Target, a DUF2190 family protein from Micrococcales: MKNEYMRPATELSLPVVAGTVSGDPVRVGVVNGVAATDRDAGGNPAGSATVVTDARSYEYEVAGAIAGPFTPVFLTARAGATAPVLSVTGTGAPWGYTVPKVGETGVRAATSGKAIVRPAQV

Starting antibody Fv, with heavy (HC) and light (LC) chains each numbered sequentially: VH: QVQLVQSGAEVKKPGASVKVSCKASGYDFTKYFIHWVRQAPGQGLEWMGRILIKFDLIKYAPRLQDRVTMTRDTSTSTVYMELSSLRSEDTAVYYCASDYGRGFYWGQGTTVTVSS VL: DVVMTQSPLSLPVTLGQPASISCKSSQSMENPFGLTSMNWFQQRPGQSPRRLIYQVSRRAPGVPDRFSGSGSGTDFTLKISRVEAEDVGVYYCLQHYDGLYLFGQGTRLEIK

Computed backbone of the complex, before any changes:
């Protein structure tokens, strides 16, 4: 009976940028995840939120046409109080990837709209 | 004001199940963890598990994970804890608690008595 | 498995005197980013618990400044600088990591 992979840390209290709210995609260093709480909430230290880091799939607005399944998506820097933006256009390491719905190709010609995404593990 | 109101006391026989409700009010209960904690007579606090409503993120204490189930109903602002295969050792006061803000708000407790 | 051990389990104190309660874990529950989620709770007789301390040393809202917390790694302490009659009750440490929570067994504070 092996317990190590059944016990990886999947929820971490991590420092997040000002304005982070529950549901936001976040990147903390090389860690990609989703804020499960607002910043400062849920028993977190000042400036921190609970970040879910497991391989869950989420529905987010994704800018840009999606060329196929598992298209990289990038998290843009937060500008003021606005929600962070996921886009198929970006630099550096992707935040995650699109995931096709069951029975779909994963292609979307429209340049905006909701898509299923999964945060990339480092 | 934050308030957690629990269902009433229960008397159960060994082998039965119990389902305790916790209705939250006075805040956006979907954004904060709701915990279940029990206390046997004359004993300390035992954490049973918790749920984050918005994401349906559920974790159970390893000792109880095979017998405890937590669910929610957002339309009634209610979370539930169900404990199955009851034993006399499960006789306790069961609390729900919200990790809202820095205060950590508790329900009034629900006494569950398991007796033959 | 991690075990949280409080000492003493029973603490008789003279009014106006300081009190100190220890909580030790069998291994560190510090996350990979150096954060420790140590909490202290008070349960007065016949009442639900309330949080006194979060994040090792920060007082919860409405908690008097005679309560303080400290510690790191595996060793944590709750101090009451001057015990008052209303401080009678049971005190619990609580630590969590990766969504799993663990209480100490409790320390009963009594006025002698």
């Amino acid at each position: 009976m092996k317990n190590e992979y059944m016990r990886p840390a999947t929820e971490l209290s991590l420092p997040v940028v000002a304005g982070t709210v529950s549901g936001d995609p976040v990147r903390v260093g090389v860690v990609n995840g989703v804020a499960a709480t607002d910043r400062d909430a849920g028993g977190n230290p000042a400036g921190s939120a609970t970040v879910v880091t497991d391989a869950r799939s989420y529905e987010y607005e994704v800018a840009g046409a999606i060329a196929g399944p598992f298209t990289p998506v990038f998290l843009t820097a937060r500008a003021g109080a606005t929600a962070p933006v996921l886009s198929v256009t970006g630099t550096g390491a992707p935040w995650g990837y699109t995931v096709p719905k069951v029975g779909e190709t994963g292609v979307r010609a429209a340049t905006s709209g909701k898509a299923i995404v999964r945060p990339a593990q480092v | 004001q934050v308030q957690l109101v629990q269902s009433g006391a229960e008397v159960k026989k060994p082998g039965a199940s119990v389902k305790v409700s916790c209705k939250a009010s006075g805040y956006d209960f979907t954004k904060y963890f709701i915990h279940w904690v029990r206390q046997a007579p004359g004993q300390g606090l035992e954490w049973m598990g918790r749920i984050l409503i918005k994401f349906d993120l559920i974790k159970y204490a390893p000792r109880l994970q095979d017998r405890v189930t937590m669910t929610r109903d957002t339309s009634t602002s209610t979370v539930y804890m169900e404990l199955s295969s009851l034993r006399s050792e499960d006789t306790a006061v069961y609390y729900c608690a919200s990790d809202y803000g820095r205060g950590f708000y508790w329900g009034q407790g629900t006494t569950v008595t398991v007796s033959s | 498995d991690v075990v949280m051990t409080q000492s003493p389990l029973s603490l008789p104190v003279t009014l106006g005197q300081p009190a100190s309660i220890s909580c030790k874990s069998s291994q560190s529950m510090e996350n990979p980013f150096g954060l420790t989620s140590m909490n202290w709770f008070q349960q007065r007789p016949g009442q639900s618990p309330r949080r006194l301390i979060y994040q090792v040393s920060r007082r919860a809202p409405g908690v008097p400044d005679r309560f303080s917390g400290s510690g790191s790694g595996t060793d944590f302490t709750l101090k009451i600088s001057r015990v008052e009659a209303e401080d009678v009750g049971v005190y619990y440490c609580l630590q969590h990591y990766d969504g799993l929570y663990l209480f100490g067994q409790g320390t009963r504070l009594e006025i002698k």

All structures and shifts in binding described here are predictions, not measurements.

## Mutant 1

What happens on changing HC leucine 52 to phenylalanine and HC aspartate 99 to tyrosine?

Result: Predicted affinity falls. In the starting design, HC Leu52 (CDR-H2) rests against target Ala36, and HC Asp99 (CDR-H3) against target Gly42. The aromatic rings may be too bulky here, but the mutant cannot be placed reliably on the target.

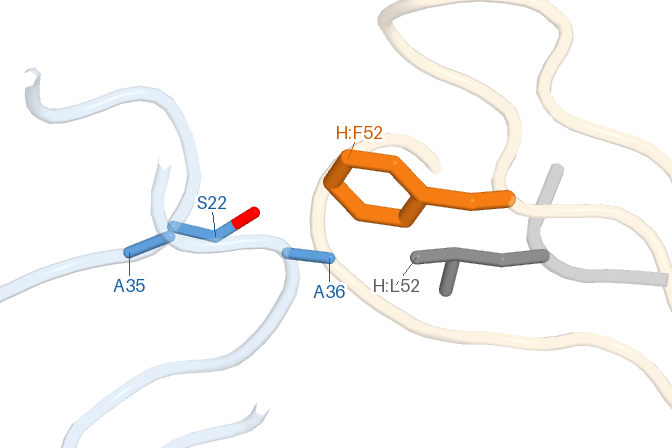
HC leucine 52 to phenylalanine, with the old side chain gray, the new one orange, and target Ser22, Ala35 and Ala36 blue. Here and below, any dashes link polar atoms that lie close in one sampled model; the discussion ignores those that don't recur across predictions.

## Mutant 2

What about HC phenylalanine 55 to tyrosine alone?

Result: The change is computed to be unfavorable. HC Phe55, in CDR-H2, lies against target Gly23, Val34, Ala36 and Tyr58. The mutant's placement is uncertain, though this largely nonpolar patch may accommodate a hydroxyl poorly.

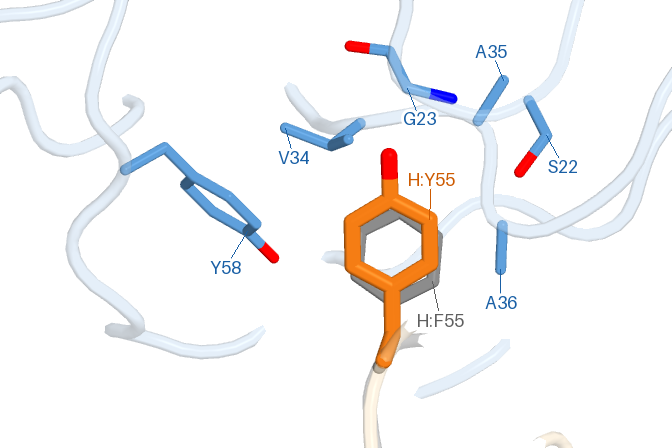
HC phenylalanine 55 to tyrosine, near target Gly23, Val34, Ala36 and Tyr58.

## Mutant 3

How does HC phenylalanine 55 to glutamine fare with HC aspartate 99 to tyrosine?

Result: The pair is expected to hurt. Glutamine puts a polar amide in place of the ring on the nonpolar patch, while tyrosine adds bulk beside target Gly42. No dependable structure emerges, and either could be responsible.

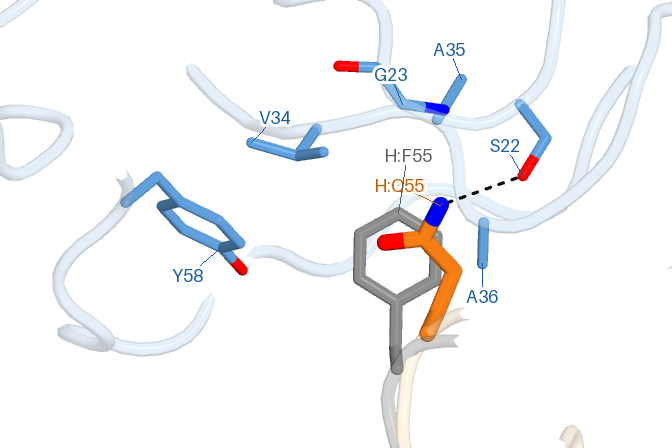
HC phenylalanine 55 to glutamine, near target Gly23, Val34, Ala36 and Tyr58.

## Mutant 4

What follows from HC arginine 102 to serine plus LC glutamine 55 to phenylalanine?

Result: These changes are predicted to destabilize the complex. HC Arg102 (CDR-H3) hydrogen-bonds to the backbone of target Asp40 and Asn44, and LC Gln55 (CDR-L2) touches Pro45 in the same loop. Serine may be too short and phenylalanine cannot form such bonds, but the new arrangement is unresolved.

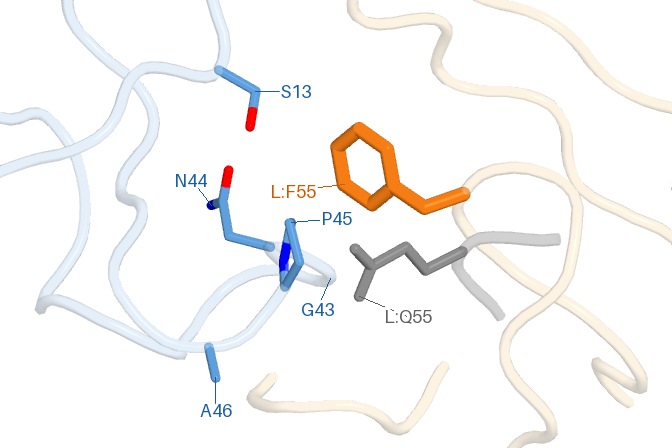
LC glutamine 55 to phenylalanine, beside target Asn44, Pro45 and Ala46.

## Mutant 5

What if HC leucine 57 to tyrosine, HC arginine 102 to asparagine and LC aspartate 98 to isoleucine are combined?

Result: Predicted affinity drops. HC Leu57 (CDR-H2) contacts target Val52, while LC Asp98 (CDR-L3) hydrogen-bonds to target Thr10 and Glu11. Isoleucine has no polar side chain, and asparagine lacks the reach of HC Arg102. Without a trustworthy model, the cause stays open.

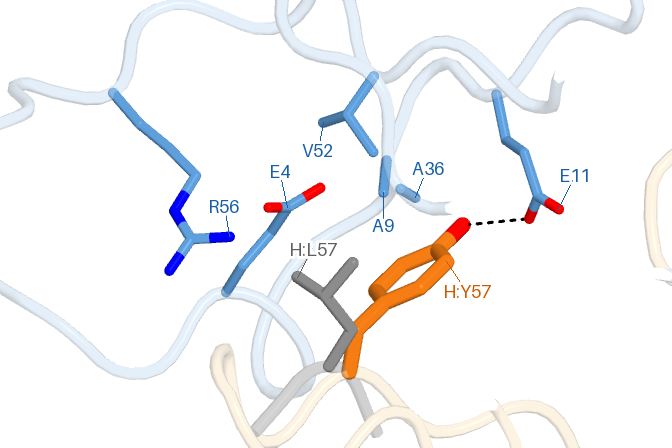
HC leucine 57 to tyrosine, near target Glu11, Val52 and Arg56.

## Mutant 6

What is the effect of HC tyrosine 32 to valine with LC leucine 35 to tyrosine?

Result: The combination is computed to be unfavorable. HC Tyr32 (CDR-H1) leans on target Ala41, and LC Leu35 (CDR-L1) on target Ser13. One side chain shrinks and the other grows, but the mutant's position is too uncertain to show which matters.

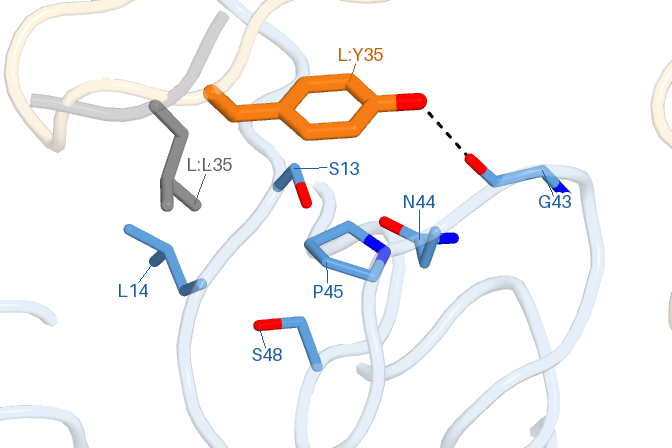
LC leucine 35 to tyrosine, near target Ser13, Leu14 and Pro45.

## Mutant 7

How about LC asparagine 31 to aspartate, LC leucine 35 to glutamine and LC glycine 99 to aspartate?

Result: Together they are expected to hurt. LC Asn31 (CDR-L1) hydrogen-bonds to the backbone of target Ser13, beside LC Leu35, and LC Gly99 (CDR-L3) grazes target Glu11. Added negative charge could repel that glutamate, though no reliable structure supports this.

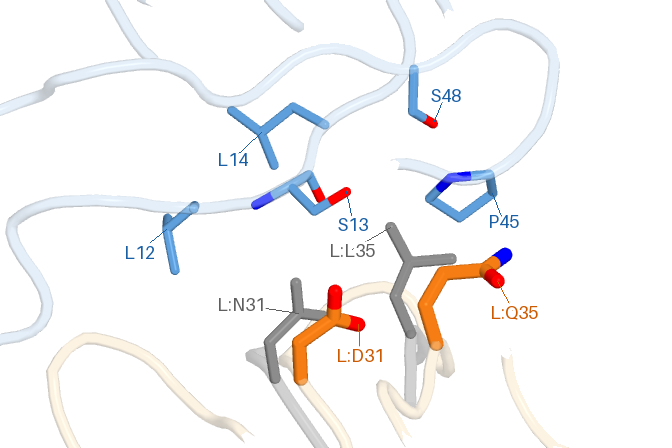
LC leucine 35 to glutamine and asparagine 31 to aspartate, overlaid on the earlier complex near target Ser13 and Leu14.

## Mutant 8

What does LC leucine 35 to arginine do alone?

Result: Predicted affinity rises, making this the best design so far. Where leucine touched target Ser13, arginine lies along target Pro45 and hydrogen-bonds to the Ala46 backbone. Its length and hydrogen-bond donors probably suit this loop.

The antibody also shifts. HC Phe33 meets target Gly42, LC Phe33 meets target Pro15, and LC Ser37 bonds to the target's Gly43 backbone. HC Tyr32, HC Lys54 and LC Asn31 lose contacts with target Ala41, Ser22 and Ser13, respectively. Later mutants build on this design.

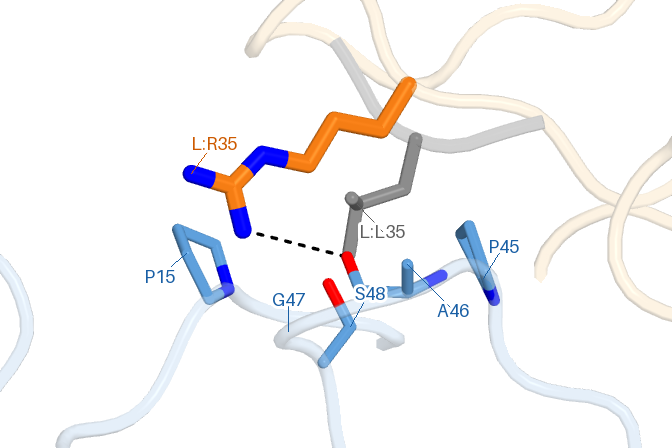
LC leucine 35 to arginine, with the old binder overlaid on the new complex near target Pro45 and Ala46.

## Mutant 9

How does HC phenylalanine 55 to leucine compare with the best design so far?

Result: It is predicted to destabilize the complex. HC Phe55 now covers target Val34, Ala36 and Val52, and its backbone bonds to target Arg56. Leucine keeps that bond and Ala36 but loses the valines. New hydrogen bonds from HC Tyr32 and Lys54 do not compensate, suggesting that the patch needs a broad side chain as well as a nonpolar one.

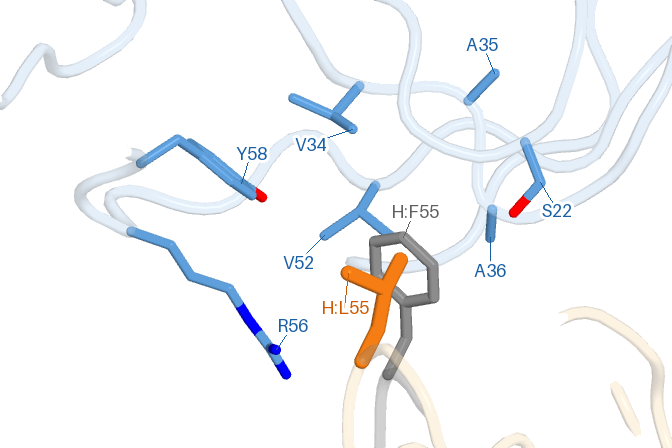
HC phenylalanine 55 to leucine, near target Val34, Ala36, Val52 and Arg56.

## Mutant 10

What comes of HC arginine 50 to asparagine and LC aspartate 98 to tyrosine?

Result: Predicted affinity declines. HC Arg50 (CDR-H2) forms a salt bridge with target Glu11, which LC Asp98 now only brushes. Neither replacement makes a lasting contact, and LC Phe33 leaves target Leu14. The lost salt bridge is a plausible cause, though it is not tested alone.

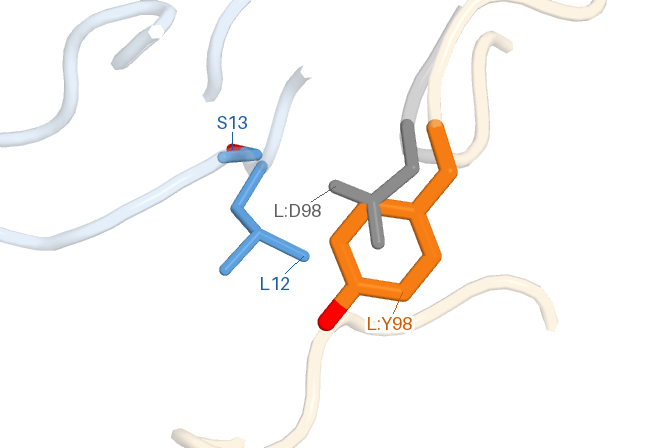
LC aspartate 98 to tyrosine, near target Leu12 and Ser13.

## Mutant 11

What about HC aspartate 99 to arginine, LC serine 37 to leucine and LC histidine 96 to isoleucine?

Result: The set is computed to be strongly unfavorable. HC Asp99, LC Ser37 (CDR-L1) and LC His96 (CDR-L3) all hydrogen-bond to the backbone of target Gly43. Bulkier or nonpolar replacements may crowd this loop and leave its backbone unpaired, but the mutant has no dependable placement.

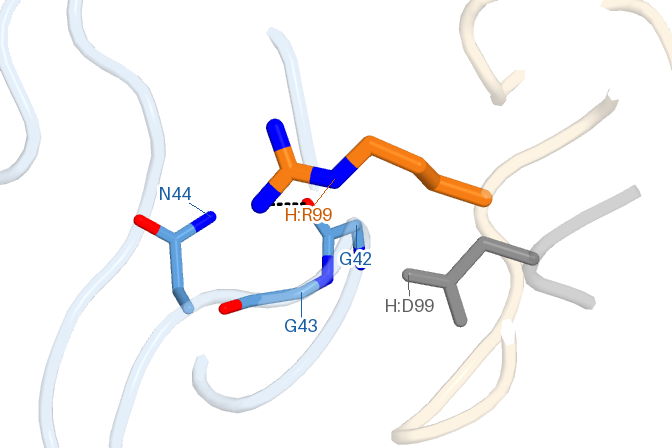
HC aspartate 99 to arginine, beside target Gly42, Gly43 and Asn44.

## Mutant 12

How do HC phenylalanine 55 to valine and LC arginine 35 to valine fare?

Result: Predicted affinity falls sharply. HC Val55 only skims target Ser22 and Ala36, while LC Val35 touches target Ser13 instead of Pro45 and Ala46. The antibody moves, and HC Asp99 and LC Ser37 lose their bonds to target Gly43, although LC Asp98 gains one to target Glu11. Valine seems too short at both sites.

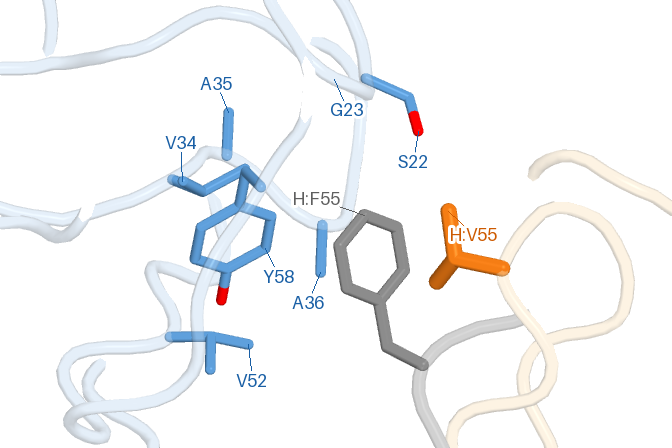
HC phenylalanine 55 to valine, near target Ser22, Val34, Ala36 and Val52.

## Mutant 13

What happens with LC phenylalanine 33 to tyrosine and LC histidine 96 to threonine?

Result: The pair is expected to help, and both changes are carried forward. LC Tyr33 (CDR-L1) keeps a ring against target Pro15 but gives up Leu14. LC Thr96 only grazes target Gly43, losing histidine's hydrogen bond, and HC Asp99 loses its bond there too. These contacts do not explain the gain.

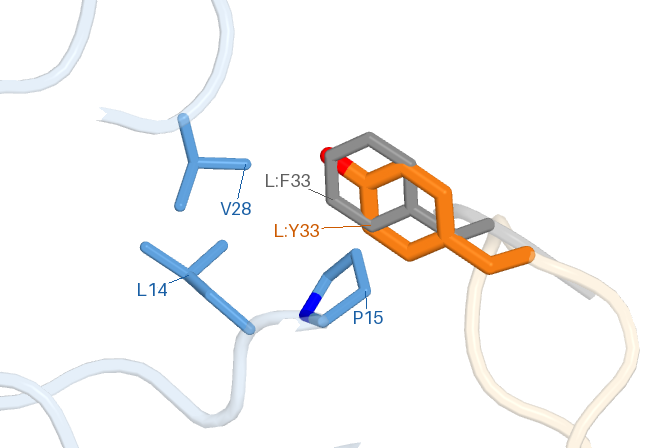
LC phenylalanine 33 to tyrosine, near target Leu14, Pro15 and Val28.

## Mutant 14

What if HC phenylalanine 55 to glutamine is paired with LC asparagine 31 to aspartate?

Result: This is predicted to destabilize the complex greatly. HC Gln55 bonds to target Ser22 and still touches Ala36, but loses Val34, Val52 and Arg56. LC residue 31 makes only marginal contact either way. LC Arg35 gains a bond to target Ser48, while LC Gln55 loses its bonds to target Asp40 and Asn44. Uncovering the nonpolar patch probably contributes.

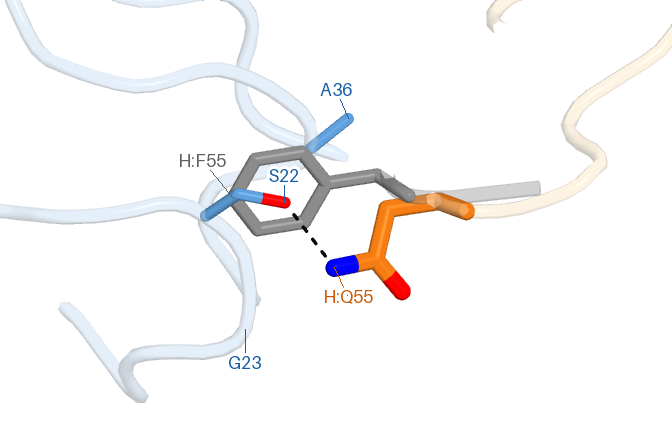
HC phenylalanine 55 to glutamine, with the old binder overlaid on the new complex near target Ser22, Gly23 and Ala36.

## Mutant 15

What is the effect of HC glycine 101 to lysine, LC threonine 36 to serine and LC leucine 100 to tyrosine?

Result: The combination is computed to be favorable and becomes the best design so far. LC Tyr100 (CDR-L3) reaches target Met6, where leucine had no lasting contact, and LC Asp98 gains a bond to the target's Ser13 backbone. HC residue 101 (CDR-H3) still has no steady partner, and LC residue 36 (CDR-L1) still just brushes target Pro45. A ring against methionine could explain the gain, but no change is isolated.

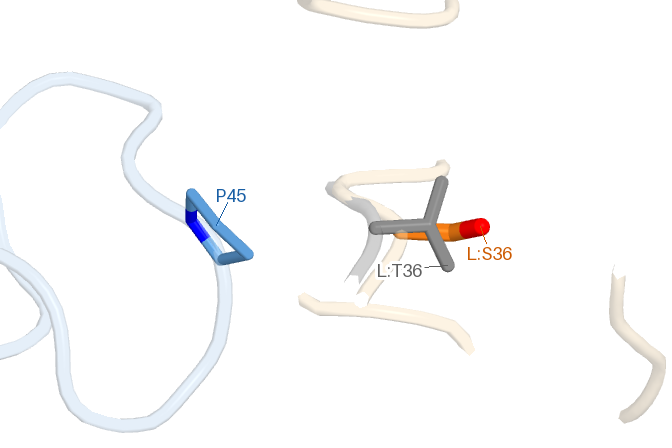
LC threonine 36 to serine, beside target Pro45.

## Mutant 16

How about HC leucine 52 to glutamine with HC leucine 57 to phenylalanine?

Result: These changes are expected to hurt considerably. HC Gln52 trades packing on target Ala36 for hydrogen bonds to its backbone and to Ser22. HC Phe57 leaves target Glu11 and spreads over Val34, Ala36, Val52, Arg56 and Tyr58. The antibody shifts, HC Phe55 loses target Ala36 and Val52, and LC Asp98 loses its bond to target Ser13. Despite added contacts, the new ring appears to displace a useful one.

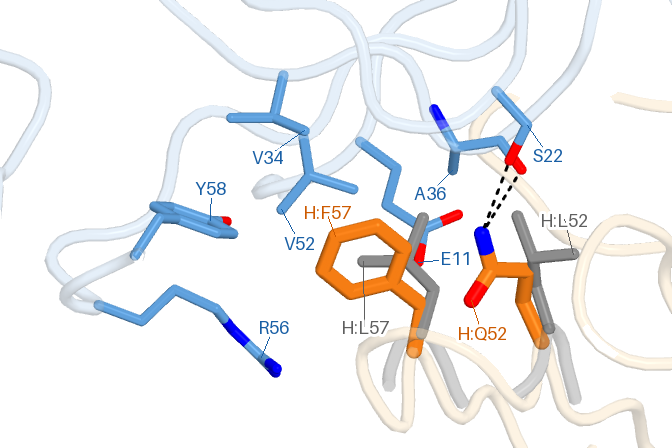
HC leucine 57 to phenylalanine and leucine 52 to glutamine, with the old binder overlaid on the new complex near target Ser22, Val34, Ala36 and Val52.

## What the target wants

Mutant 15, which includes the changes from mutants 8 and 13, is the best overall, with a confidently modelled interface and predicted affinity far above the start.

Its sequence: VH: QVQLVQSGAEVKKPGASVKVSCKASGYDFTKYFIHWVRQAPGQGLEWMGRILIKFDLIKYAPRLQDRVTMTRDTSTSTVYMELSSLRSEDTAVYYCASDYKRGFYWGQGTTVTVSS VL: DVVMTQSPLSLPVTLGQPASISCKSSQSMENPYGRSSMNWFQQRPGQSPRRLIYQVSRRAPGVPDRFSGSGSGTDFTLKISRVEAEDVGVYYCLQTYDGYYLFGQGTRLEIK

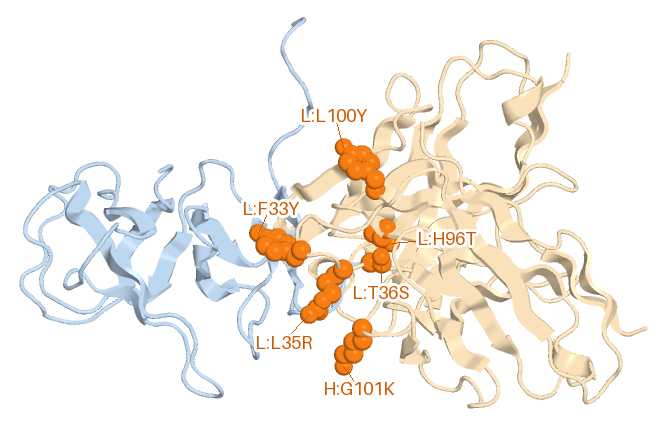
The final complex, with the target pale blue, the binder pale orange and the changed side chains as orange spheres.

The predictions favor a broad, nonpolar ring at HC Phe55, flanked by HC Leu52 and Leu57, over target Val34, Ala36 and Val52. For the target loop from Asp40 to Ala46, they favor hydrogen-bond partners: the long LC Arg35, the only change to improve predicted binding alone, along with LC Ser37, Gln55 and Tyr101. Positively charged HC Arg50 pairs with target Glu11, and LC Asp98 bonds to the target's Ser13 backbone. Aromatic HC Phe33, LC Tyr33 and LC Tyr100 cover target Gly42, Pro15 and Met6, respectively.

The predictions disfavor a smaller or more polar side chain at HC position 55. With less certainty, since the changes come in groups, they also disfavor extra bulk at HC positions 52, 57 and 99, removing the Glu11 salt bridge, and replacing the target loop's polar partners with nonpolar ones.